Notes on a nanobody against a HEPN domain-containing protein

The target was a HEPN domain-containing protein from Alphaproteobacteria, and the sequence used may be one domain of it. The binder was a nanobody, a single antibody domain that meets its target mainly through three loops, CDR1, CDR2 and CDR3. All the structures here were computed, and every effect described below rests on how a structure prediction model scored the interface, not on a measurement. Whether any of these designs really binds is unknown.

Target sequence: MAFEREIHAVGHHLQTQVHGLAEGQKDAYARSAFNRYYYSVFLKSRELFRALNPSWSKTPHADYPLILRGDVRKQLKKGWTRARKGGDGQLMRDAEAALRAVEALSGLLEKAYAIRVVADYEPEEVVDFSGGDRFSLKEVEITSAHAWRSQCDTFCSEIHSVWIQVNV
Starting nanobody sequence: QVQLQESGGGLVQAGGSLRLSCVASGRSISGDLMVWFRQAPGKERKFVAAIIATLTIYAESVKGRFTISRDNAKNTVHLQMNSLKPEDTAVYYCHSEDWDTKEHYWGKGTQVTVSS

Structure prediction before any mutation:
């Protein structure tokens, strides 16, 4: 199992244990689950950046949304333009999907970073356990955070598959 | 290893403004999570604001009054504090979390005192 999947599995284990805990432990476990889901997405995104440009693996991970909206978007747009001029309708559609994935992944990474900061550094923002078996932090549901890894995986695949076609 | 040095604290009347600076040395903090905390006498240290990449996060008690920013060319983080209240009186600490190693670093703090 890839390390990022192992981290995700730890997050899910913590999530499932929360409602069986004493009140004083619920908060710590819930915040730790959000932290693990953030880290799994971070690791998956690092794999993408290594595949796109090995020198980007040295980039601070907090800069990933900027690189996505900058250099990555620019190259994908150039690829789209070449596909349009060359009459390659399938590559045009794939590049359009990849450009949407760039923005979606950038937004996902920003949301994940923000919740991780609240989880780790802002104990005064209380986890909301009023939703039965679910819980939320700053109105972000744990089930949404659980889904981040699979969403990230999809966006990464969409970006990478086009990238290798347009950066020959 | 990074060393953090805060400055810009002082005595100010309620409604006034101060600008805190945190200068880092030893390595670049451009990729780090940078955080301001504050600690009033006899109280626990509390989160004030954080900056990471393009994201800023504020404690509810300071939102709209305080602004965190960074100047990567000067390896510095700032906290602009407007509309200061006596309850903002505290020692303000700069904190960094290394994006790669996850090590935590703290400055020595700078005193902010808001008189009524």
């Amino acid at each position: 199992m890839a390390f990022e999947r192992e981290i995700h599995a730890v997050g899910h284990h913590l999530q499932t244990q929360v409602h069986g805990l004493a009140e004083g432990q619920k908060d710590a476990y819930a915040r730790s689950a959000f932290n693990r889901y953030y880290y799994s997405v971070f690791l998956k995104s690092r794999e993408l950046f290594r595949a796109l440009n090995p020198s980007w693996s040295k980039t601070p991970h907090a800069d990933y949304p900027l690189i996505l909206r900058g250099d990555v978007r620019k190259q994908l747009k150039k690829g789209w333009t070449r596909a349009r001029k060359g009459g390659d309708g399938q590559l045009m559609r794939d590049a359009e999907a990849a450009l949407r994935a760039v923005e979606a992944l950038s937004g996902l990474l920003e949301k994940a970073y923000a919740i991780r900061v609240v989880a780790d550094y802002e104990p005064e923002e209380v986890v909301d356990f009023s939703g039965g078996d679910r819980f939320s932090l700053k109105e972000v549901e744990i089930t949404s955070a659980h889904a981040w890894r699979s969403q990230c995986d999809t966006f990464c695949s969409e970006i990478h598959s086009v990238w290798i076609q347009v950066n020959v | 290893q990074v060393q953090l040095q805060e400055s810009g604290g002082g005595l100010v009347q309620a409604g006034g403004s101060l600008r805190l600076s945190c200068v880092a040395s030893g390595r670049s903090i451009s990729g780090d999570l940078m955080v301001w905390f504050r600690q009033a006498p006899g109280k626990e240290r509390k989160f004030v604001a954080a900056i990471i990449a393009t994201l800023t996060i504020y404690a509810e008690s300071v939102k709209g009054r305080f602004t965190i920013s960074r100047d990567n060319a000067k390896n510095t983080v700032h906290l602009q504090m407007n509309s200061l209240k006596p309850e903002d009186t505290a020692v303000y600490y700069c904190h960094s979390e290394d994006w790669d190693t996850k090590e935590h670093y703290w400055g020595k703090g700078t005193q902010v005192t808001v008189s009524s």

Residues were numbered sequentially along each chain, so the nanobody positions do not follow an antibody numbering scheme. In the starting model, the nanobody sat mostly against target helices. Its Leu33 and Val35 (CDR1), Phe37 and Phe47 (framework) and His95 and His104 (CDR3) gathered around the target's Tyr121. From CDR2, Ile52 and Ala53 touched the target's Ala62, Leu55 lay against Glu110 and Tyr113, and Ile57 covered Ala114 and Val117. In CDR3, Glu97 formed a salt bridge with the target's Arg116, while Trp99 rested on a loop containing Lys58, Thr59 and Pro60. This was the first incumbent, and each design below altered the incumbent of its moment.

The first design carried Trp99→Phe, in CDR3. For binding to the target, this mutation was predicted to be harmful, by a plain margin, and the incumbent stayed. Trp99 had covered the target's Lys58, Thr59 and Pro60, whereas Phe99 could not be placed with confidence. A likely reason is that the smaller ring could not keep the broad contact made by tryptophan.

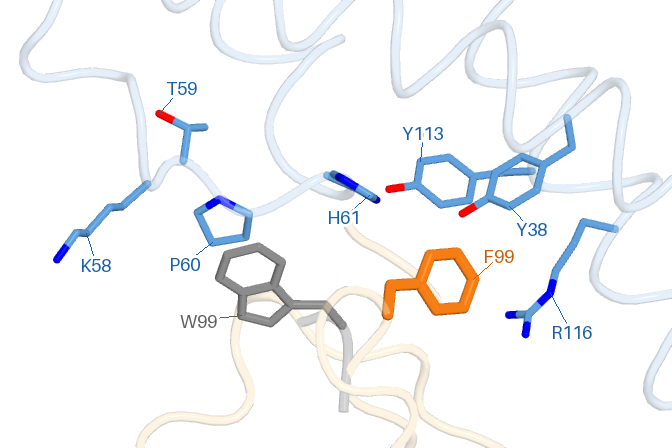
Trp99→Phe, with the old side chain in gray, the new one in orange and target residues including Tyr38, Lys58, Thr59, Pro60 and His61 in blue. Throughout, dashed lines are the polar contacts of just the one model drawn; a bond that most other predictions lack is treated as absent in the text.

The next design carried Ala53→Ser, in CDR2. What this mutation was predicted to do to binding was strengthen it, plainly, and it was carried forward. Ala53 had only touched the target's Ala62. Ser53 kept that contact and added a hydrogen bond to the target's Asp63, while the binder's Phe47 gained contact with Val117. The added hydroxyl probably suited a spot beside an acidic residue, at almost no cost in size.

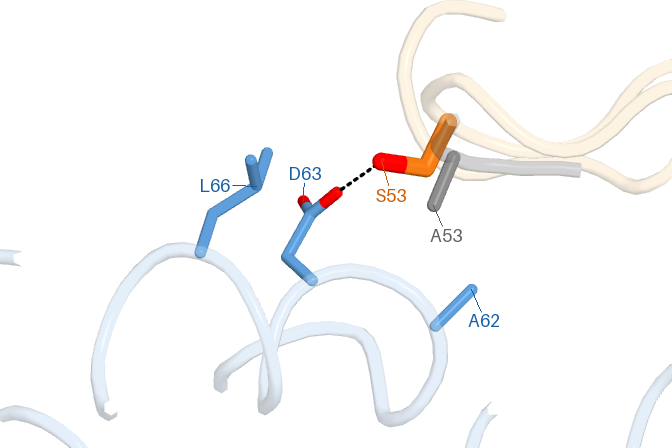
Ala53→Ser, shown with target residues Ala62, Asp63 and Leu66.

Two mutations then came together, Gly31→His in CDR1 and Trp99→Phe in CDR3. With this pair, the association of the binder with the target seemed, in the model, to improve plainly, and both were carried forward. Gly31 had made little contact, but His31 lay on the target's Pro60 and hydrogen-bonded to Asp63. Phe99 now sat among Tyr38, His61, Ala62 and Tyr113, and its backbone hydrogen-bonded to His61. Nearby, the binder's Asp100 gained a hydrogen bond to the backbone of His61, and Lys102 gained one to Tyr38, though close to the like charge of Arg116. Ser53 lost its contacts with Ala62 and Asp63. An aromatic ring plausibly suited this largely aromatic pocket, but the same Phe99 had been predicted to hurt when tried alone on the starting design, so the gain belongs to the pair in its new setting.

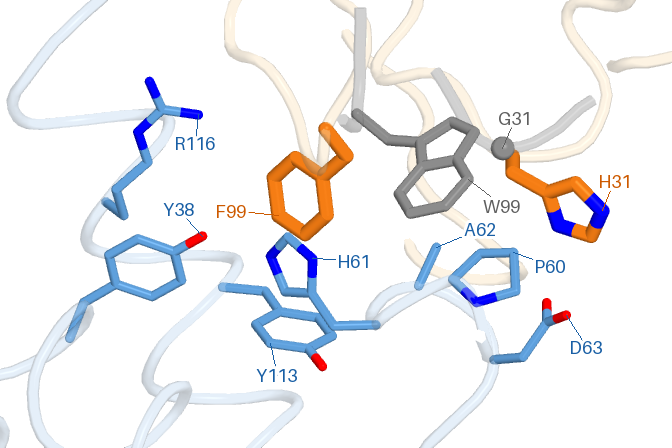
Trp99→Phe and Gly31→His, shown with target residues including Tyr38, Pro60, His61, Asp63 and Tyr113.

Consider His31→Gly with Lys102→Gly, in CDR1 and CDR3, which was predicted to leave binding about where it was. The incumbent stayed. Gly31 gave up the hydrogen bond to the target's Asp63 and most of the contact with Pro60. Gly102 lost the hydrogen bond to Tyr38, but also removed a positive charge from beside Arg116. Ser53 touched Ala62 again. Relief of that repulsion may have offset part of the loss, though the contacts do not settle the matter.

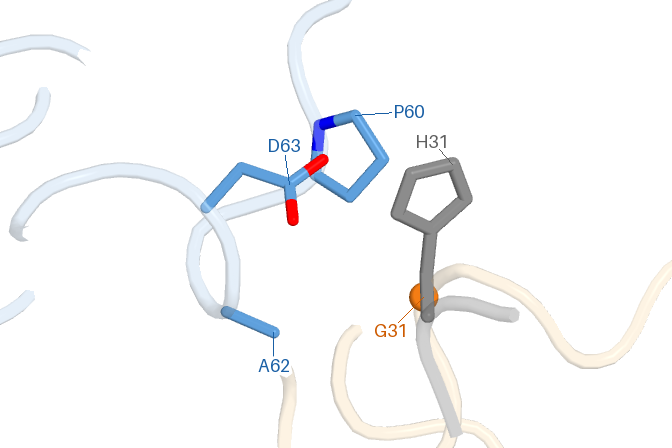
His31→Gly, shown with target residues Pro60, Ala62 and Asp63.

The next design paired Ala50→Ser in CDR2 with Asp100→Met in CDR3. Modeling suggested that, upon these mutations, the binder lost a great deal of affinity for the target, and the incumbent stayed. Ala50 had made only slight contact with the target's Val117. Asp100 had lain against Pro60 and hydrogen-bonded to both the side chain and the backbone of His61. Neither new residue could be placed with confidence. Methionine cannot replace the hydrogen bonds of a carboxylate, which may explain much of the drop, but the pair does not separate the two effects.

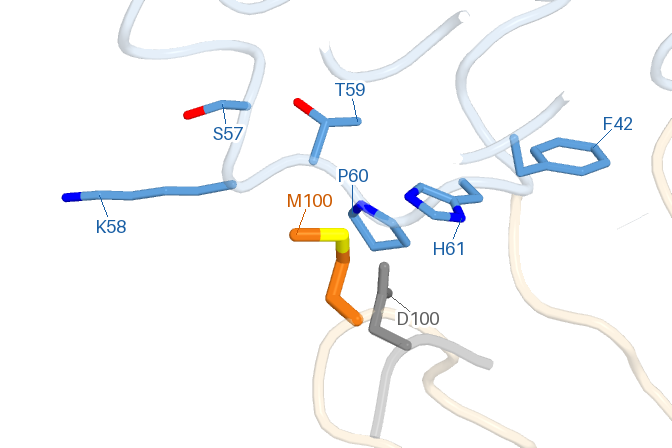
Asp100→Met, shown with target residues including Lys58, Thr59, Pro60 and His61.

Next came Phe99→Leu, in CDR3. Our model estimated that this mutation greatly diminished binding, and Phe99 stayed. Phenylalanine had touched the target's Tyr38, His61, Ala62 and Tyr113, while leucine reached only His61. The binder's Lys102 and His104 also lost their hydrogen bonds, to Tyr38 and Tyr121. Leucine was probably too short to fill the space the ring had occupied.

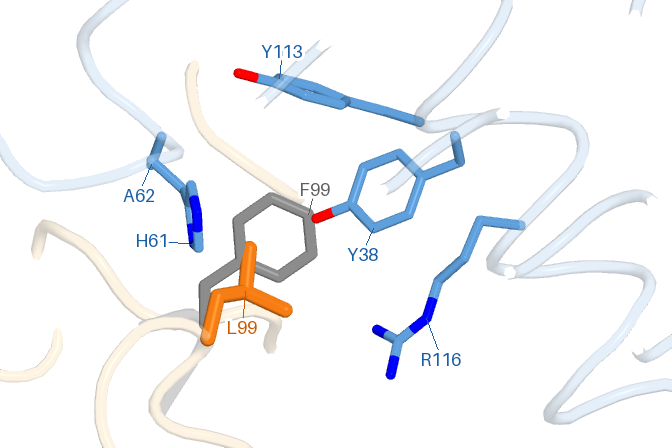
Phe99→Leu, shown with target residues Tyr38, His61, Ala62, Tyr113 and Arg116.

Tyr58→Gly changed a residue near the end of CDR2. For binding to the target, it was predicted to be inconsequential, and the incumbent stayed. Tyr58 had met the target only through a backbone hydrogen bond to Lys138. Gly58 lost that bond, and the binder's Lys63 no longer sat close to the like charge of Lys138. Since the tyrosine side chain had made no listed contact, its removal probably cost little.

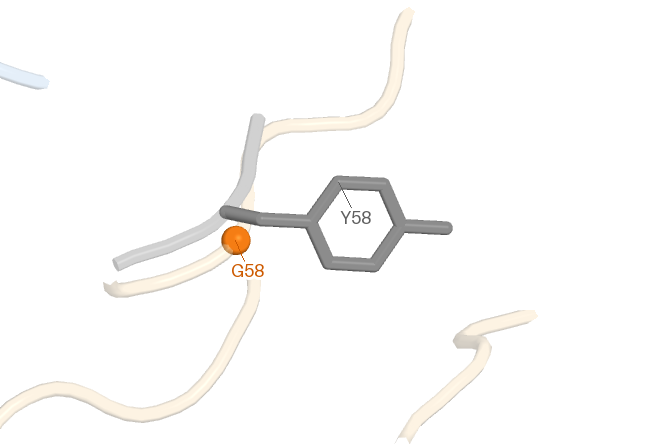
Tyr58→Gly, where no target residue is close enough to be drawn.

Asp100→Gly returned to CDR3, this time as a single mutation. What it was predicted to do to binding was weaken it severely, so Asp100 stayed. Glycine had no side chain with which to touch Pro60 or hydrogen-bond to His61. Phe99 next door also lost its backbone hydrogen bond to His61 and its contact with Ala62, and Val35 came away from Tyr121. With no partner mutation to share the blame, this design suggested that the aspartate side chain itself mattered.

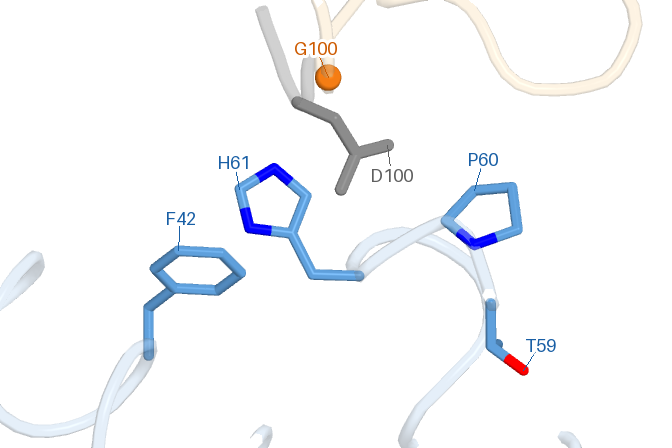
Asp100→Gly, shown with target residues Phe42, Thr59, Pro60 and His61.

His31→Tyr and Asp100→Glu were then tried together. With these mutations, the association of the binder with the target seemed, in the model, to deteriorate sharply, and the incumbent stayed. Tyr31 still lay on the target's Pro60 but lost the hydrogen bond to Asp63. Glu100 held no steady contact, and Phe99 lost Tyr38 and its backbone bond to His61. Ser53 regained Ala62 and Asp63, without rescuing the prediction. Glutamate keeps the negative charge but is longer, so charge alone was perhaps not enough at position 100, although Tyr31 may have contributed.

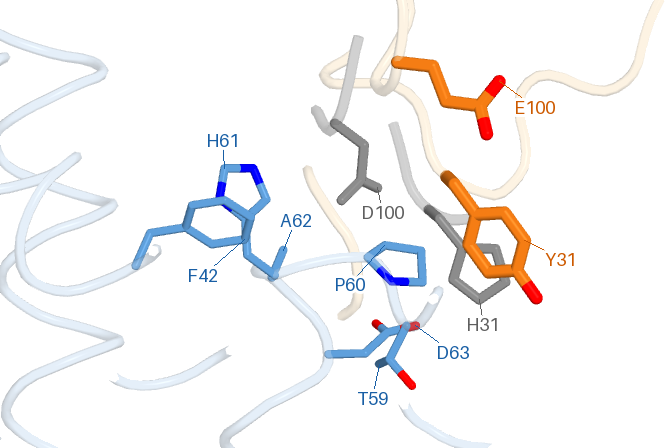
His31→Tyr and Asp100→Glu, shown with target residues including Thr59, Pro60, His61, Ala62 and Asp63.

Consider Asp100→Asn, a single mutation in CDR3, which was predicted to worsen binding greatly. Asp100 stayed. Asparagine is almost the same size as aspartate, yet it kept none of the contacts with Pro60 and His61. Phe99 also lost Tyr38 and His61, while Ile52 and Ser53 picked up contacts with Tyr113, Ala62 and Asp63. As the main difference between the two side chains is the negative charge, that charge was probably important here.

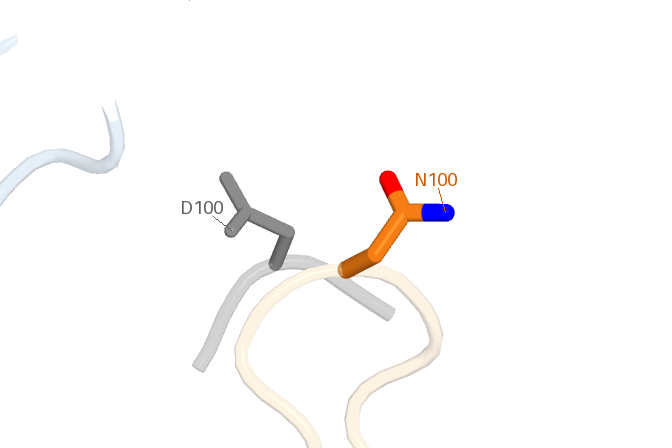
Asp100→Asn, with the old binder laid onto the new pose and no target residue close enough to be drawn.

Ile57→Arg placed a long charged side chain in CDR2. Modeling suggested that, upon this mutation, the binder lost much of its affinity for the target, and Ile57 stayed. Isoleucine had covered the target's Ala114 and Val117. Arginine touched Val117, Val118 and Glu122 and formed a salt bridge with Glu122, but it also came close to the like charge of Lys138. The binder's His104 lost its hydrogen bond to Tyr121. The salt bridge apparently did not repay the cost of putting a charge on a greasy patch near a lysine.

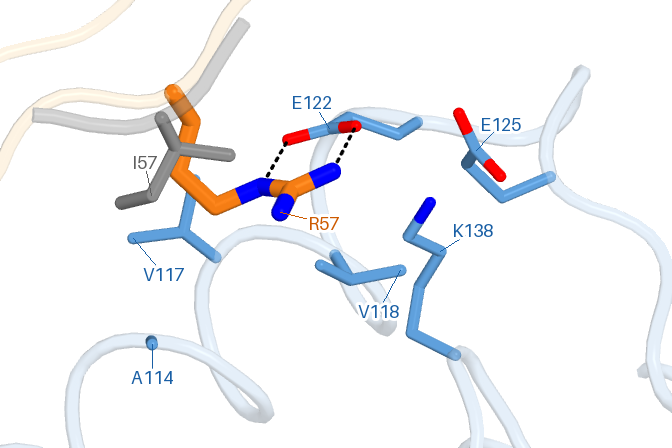
Ile57→Arg, shown with target residues including Ala114, Val117, Val118, Glu122 and Lys138.

Leu55→Asn and Tyr58→Asp, both in CDR2, came next. Our model estimated that together they diminished binding greatly, and the incumbent stayed. Leu55 had lain against the target's Glu110 and Tyr113, and Asn55 replaced this with a hydrogen bond to the backbone of Glu110. Asp58 kept the backbone bond to Lys138. Exchanging a greasy contact for a polar one may have been the larger cost, but the pair leaves this open.

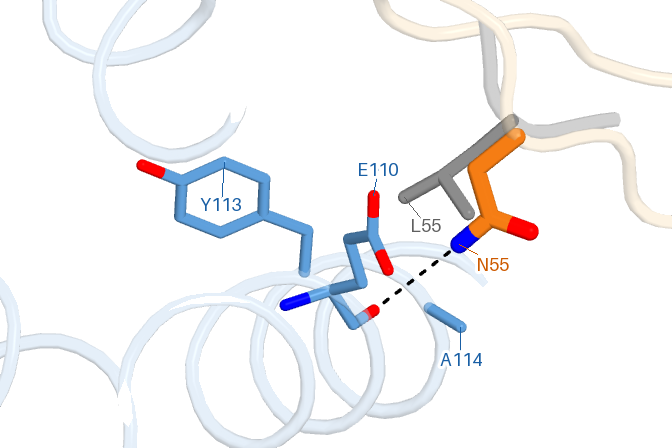
Leu55→Asn, shown with target residues Glu110, Tyr113 and Ala114.

The next design joined Tyr58→Asn in CDR2 to Asp100→Lys in CDR3. For binding to the target, the pair was predicted to be very harmful, and the incumbent stayed. Asn58 kept the backbone hydrogen bond to Lys138, but Lys100 held none of aspartate's contacts with Pro60 and His61. Phe99 again lost Tyr38 and its backbone bond to His61. New contacts from Phe47, Ile52 and Ser53 did not compensate. Reversing the charge at position 100 is a plausible cause, though not an isolated one.

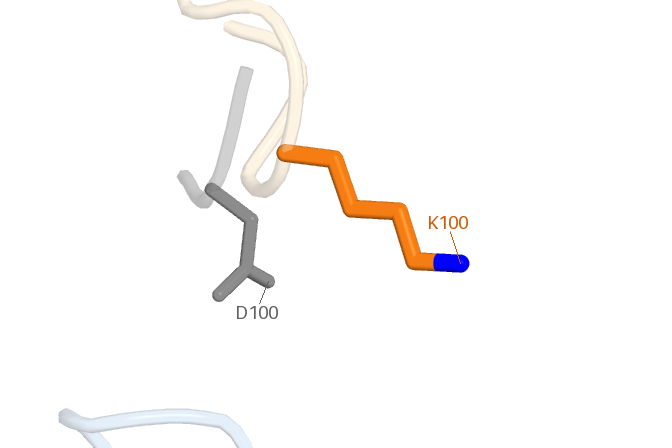
Asp100→Lys, with the old binder laid onto the new pose and no target residue close enough to be drawn.

Ile52→Phe enlarged a greasy side chain in CDR2. What it was predicted to do to binding was weaken it severely, so Ile52 stayed. Isoleucine had touched only the target's Ala62, while Phe52 reached His61, Ala62 and Tyr113. Yet Phe99 lost Ala62 and its backbone bond to His61, and Asp100 lost its bond to the backbone of His61. The larger ring probably crowded its neighbors in the same pocket.

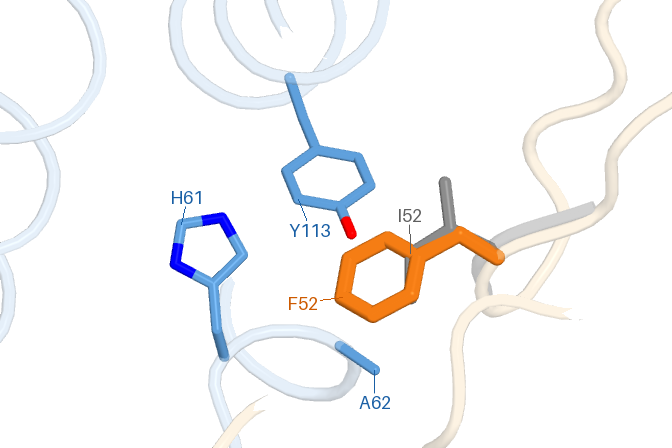
Ile52→Phe, shown with target residues His61, Ala62 and Tyr113.

Asp100→Leu and Lys102→Glu then changed two CDR3 positions at once. With them, the association of the binder with the target seemed, in the model, to deteriorate greatly, and the incumbent stayed. Neither new side chain could be placed with confidence, so the contacts to Pro60 and His61 from position 100, and to Tyr38 from position 102, were gone. Leucine cannot form aspartate's hydrogen bonds, which may account for part of the loss, but the share due to Glu102 is unknown.

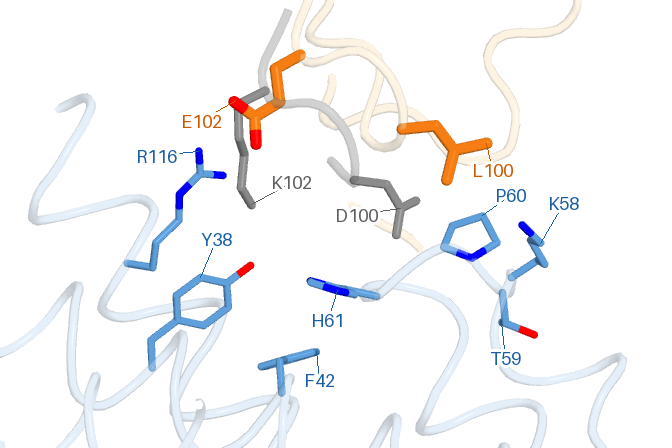
Asp100→Leu and Lys102→Glu, shown with target residues including Tyr38, Thr59, Pro60, His61 and Arg116.

Consider, lastly, His31→Ser with Phe99→Met, which was predicted to leave binding about where it was. The incumbent stayed. Ser31 kept both the contact with the target's Pro60 and the hydrogen bond to Asp63. Met99 held Tyr38 and His61 but lost Ala62, Tyr113 and the backbone bond. Ile52 gained Tyr113, while Leu55 lost it. Methionine, longer than leucine, could probably still reach much of the pocket.

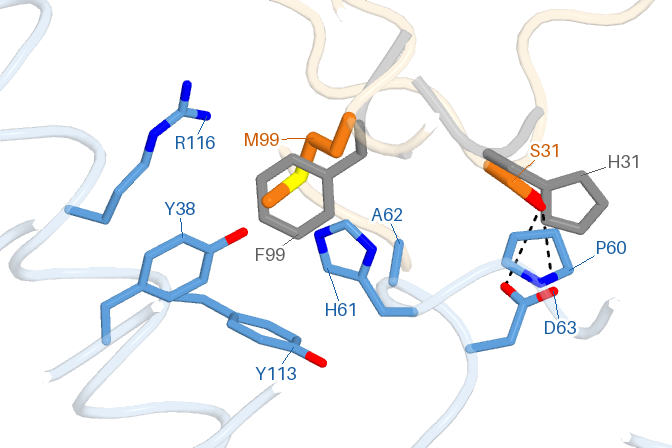
Phe99→Met and His31→Ser, shown with target residues including Tyr38, Pro60, His61, Asp63 and Tyr113.

The best design overall was therefore the starting nanobody with Ala53→Ser, Gly31→His and Trp99→Phe, and its predicted binding was far better than that of the start.

Final nanobody sequence: QVQLQESGGGLVQAGGSLRLSCVASGRSISHDLMVWFRQAPGKERKFVAAIISTLTIYAESVKGRFTISRDNAKNTVHLQMNSLKPEDTAVYYCHSEDFDTKEHYWGKGTQVTVSS

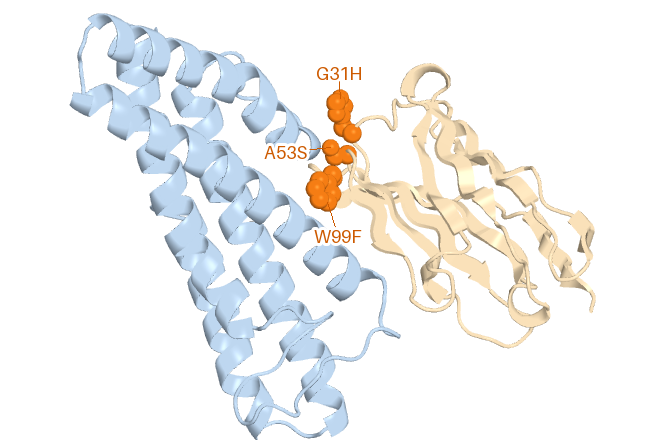
The whole final complex, with the target in pale blue, the binder in pale orange and the side chains that differ from the start as orange spheres.

What did this target want from a binder, as far as the predictions went? Most clearly, they favored aspartate at position 100, beside the target's Pro60 and His61. Glycine and asparagine each failed there alone, and glutamate, methionine, lysine and leucine all sat in designs that fell sharply, though each had a partner mutation. At position 99 they favored a greasy side chain long enough to fill the pocket around Tyr38 and His61. Phenylalanine served in the final setting and methionine was tolerated alongside Ser31, but leucine was not.

In CDR2, the predictions favored greasy side chains of moderate size: isoleucine at 52 rather than phenylalanine, isoleucine at 57 rather than arginine, and probably leucine at 55, where asparagine was tested only with a partner. A small polar serine suited position 53, even though its contacts shifted later. Position 31 appeared forgiving, since histidine, serine and glycine all appeared in designs of similar predicted strength, the last two with partners. Position 58 tolerated glycine, and Lys102 could be lost together with His31 at little predicted cost. The greasy cluster around Tyr121 and the salt bridge from Glu97 to Arg116 were never altered, so their importance was suggested by the contacts but not tested. The things to avoid were disturbing Asp100, crowding the pocket around Phe99, and placing a charge on the greasy patch at Ala114 and Val117.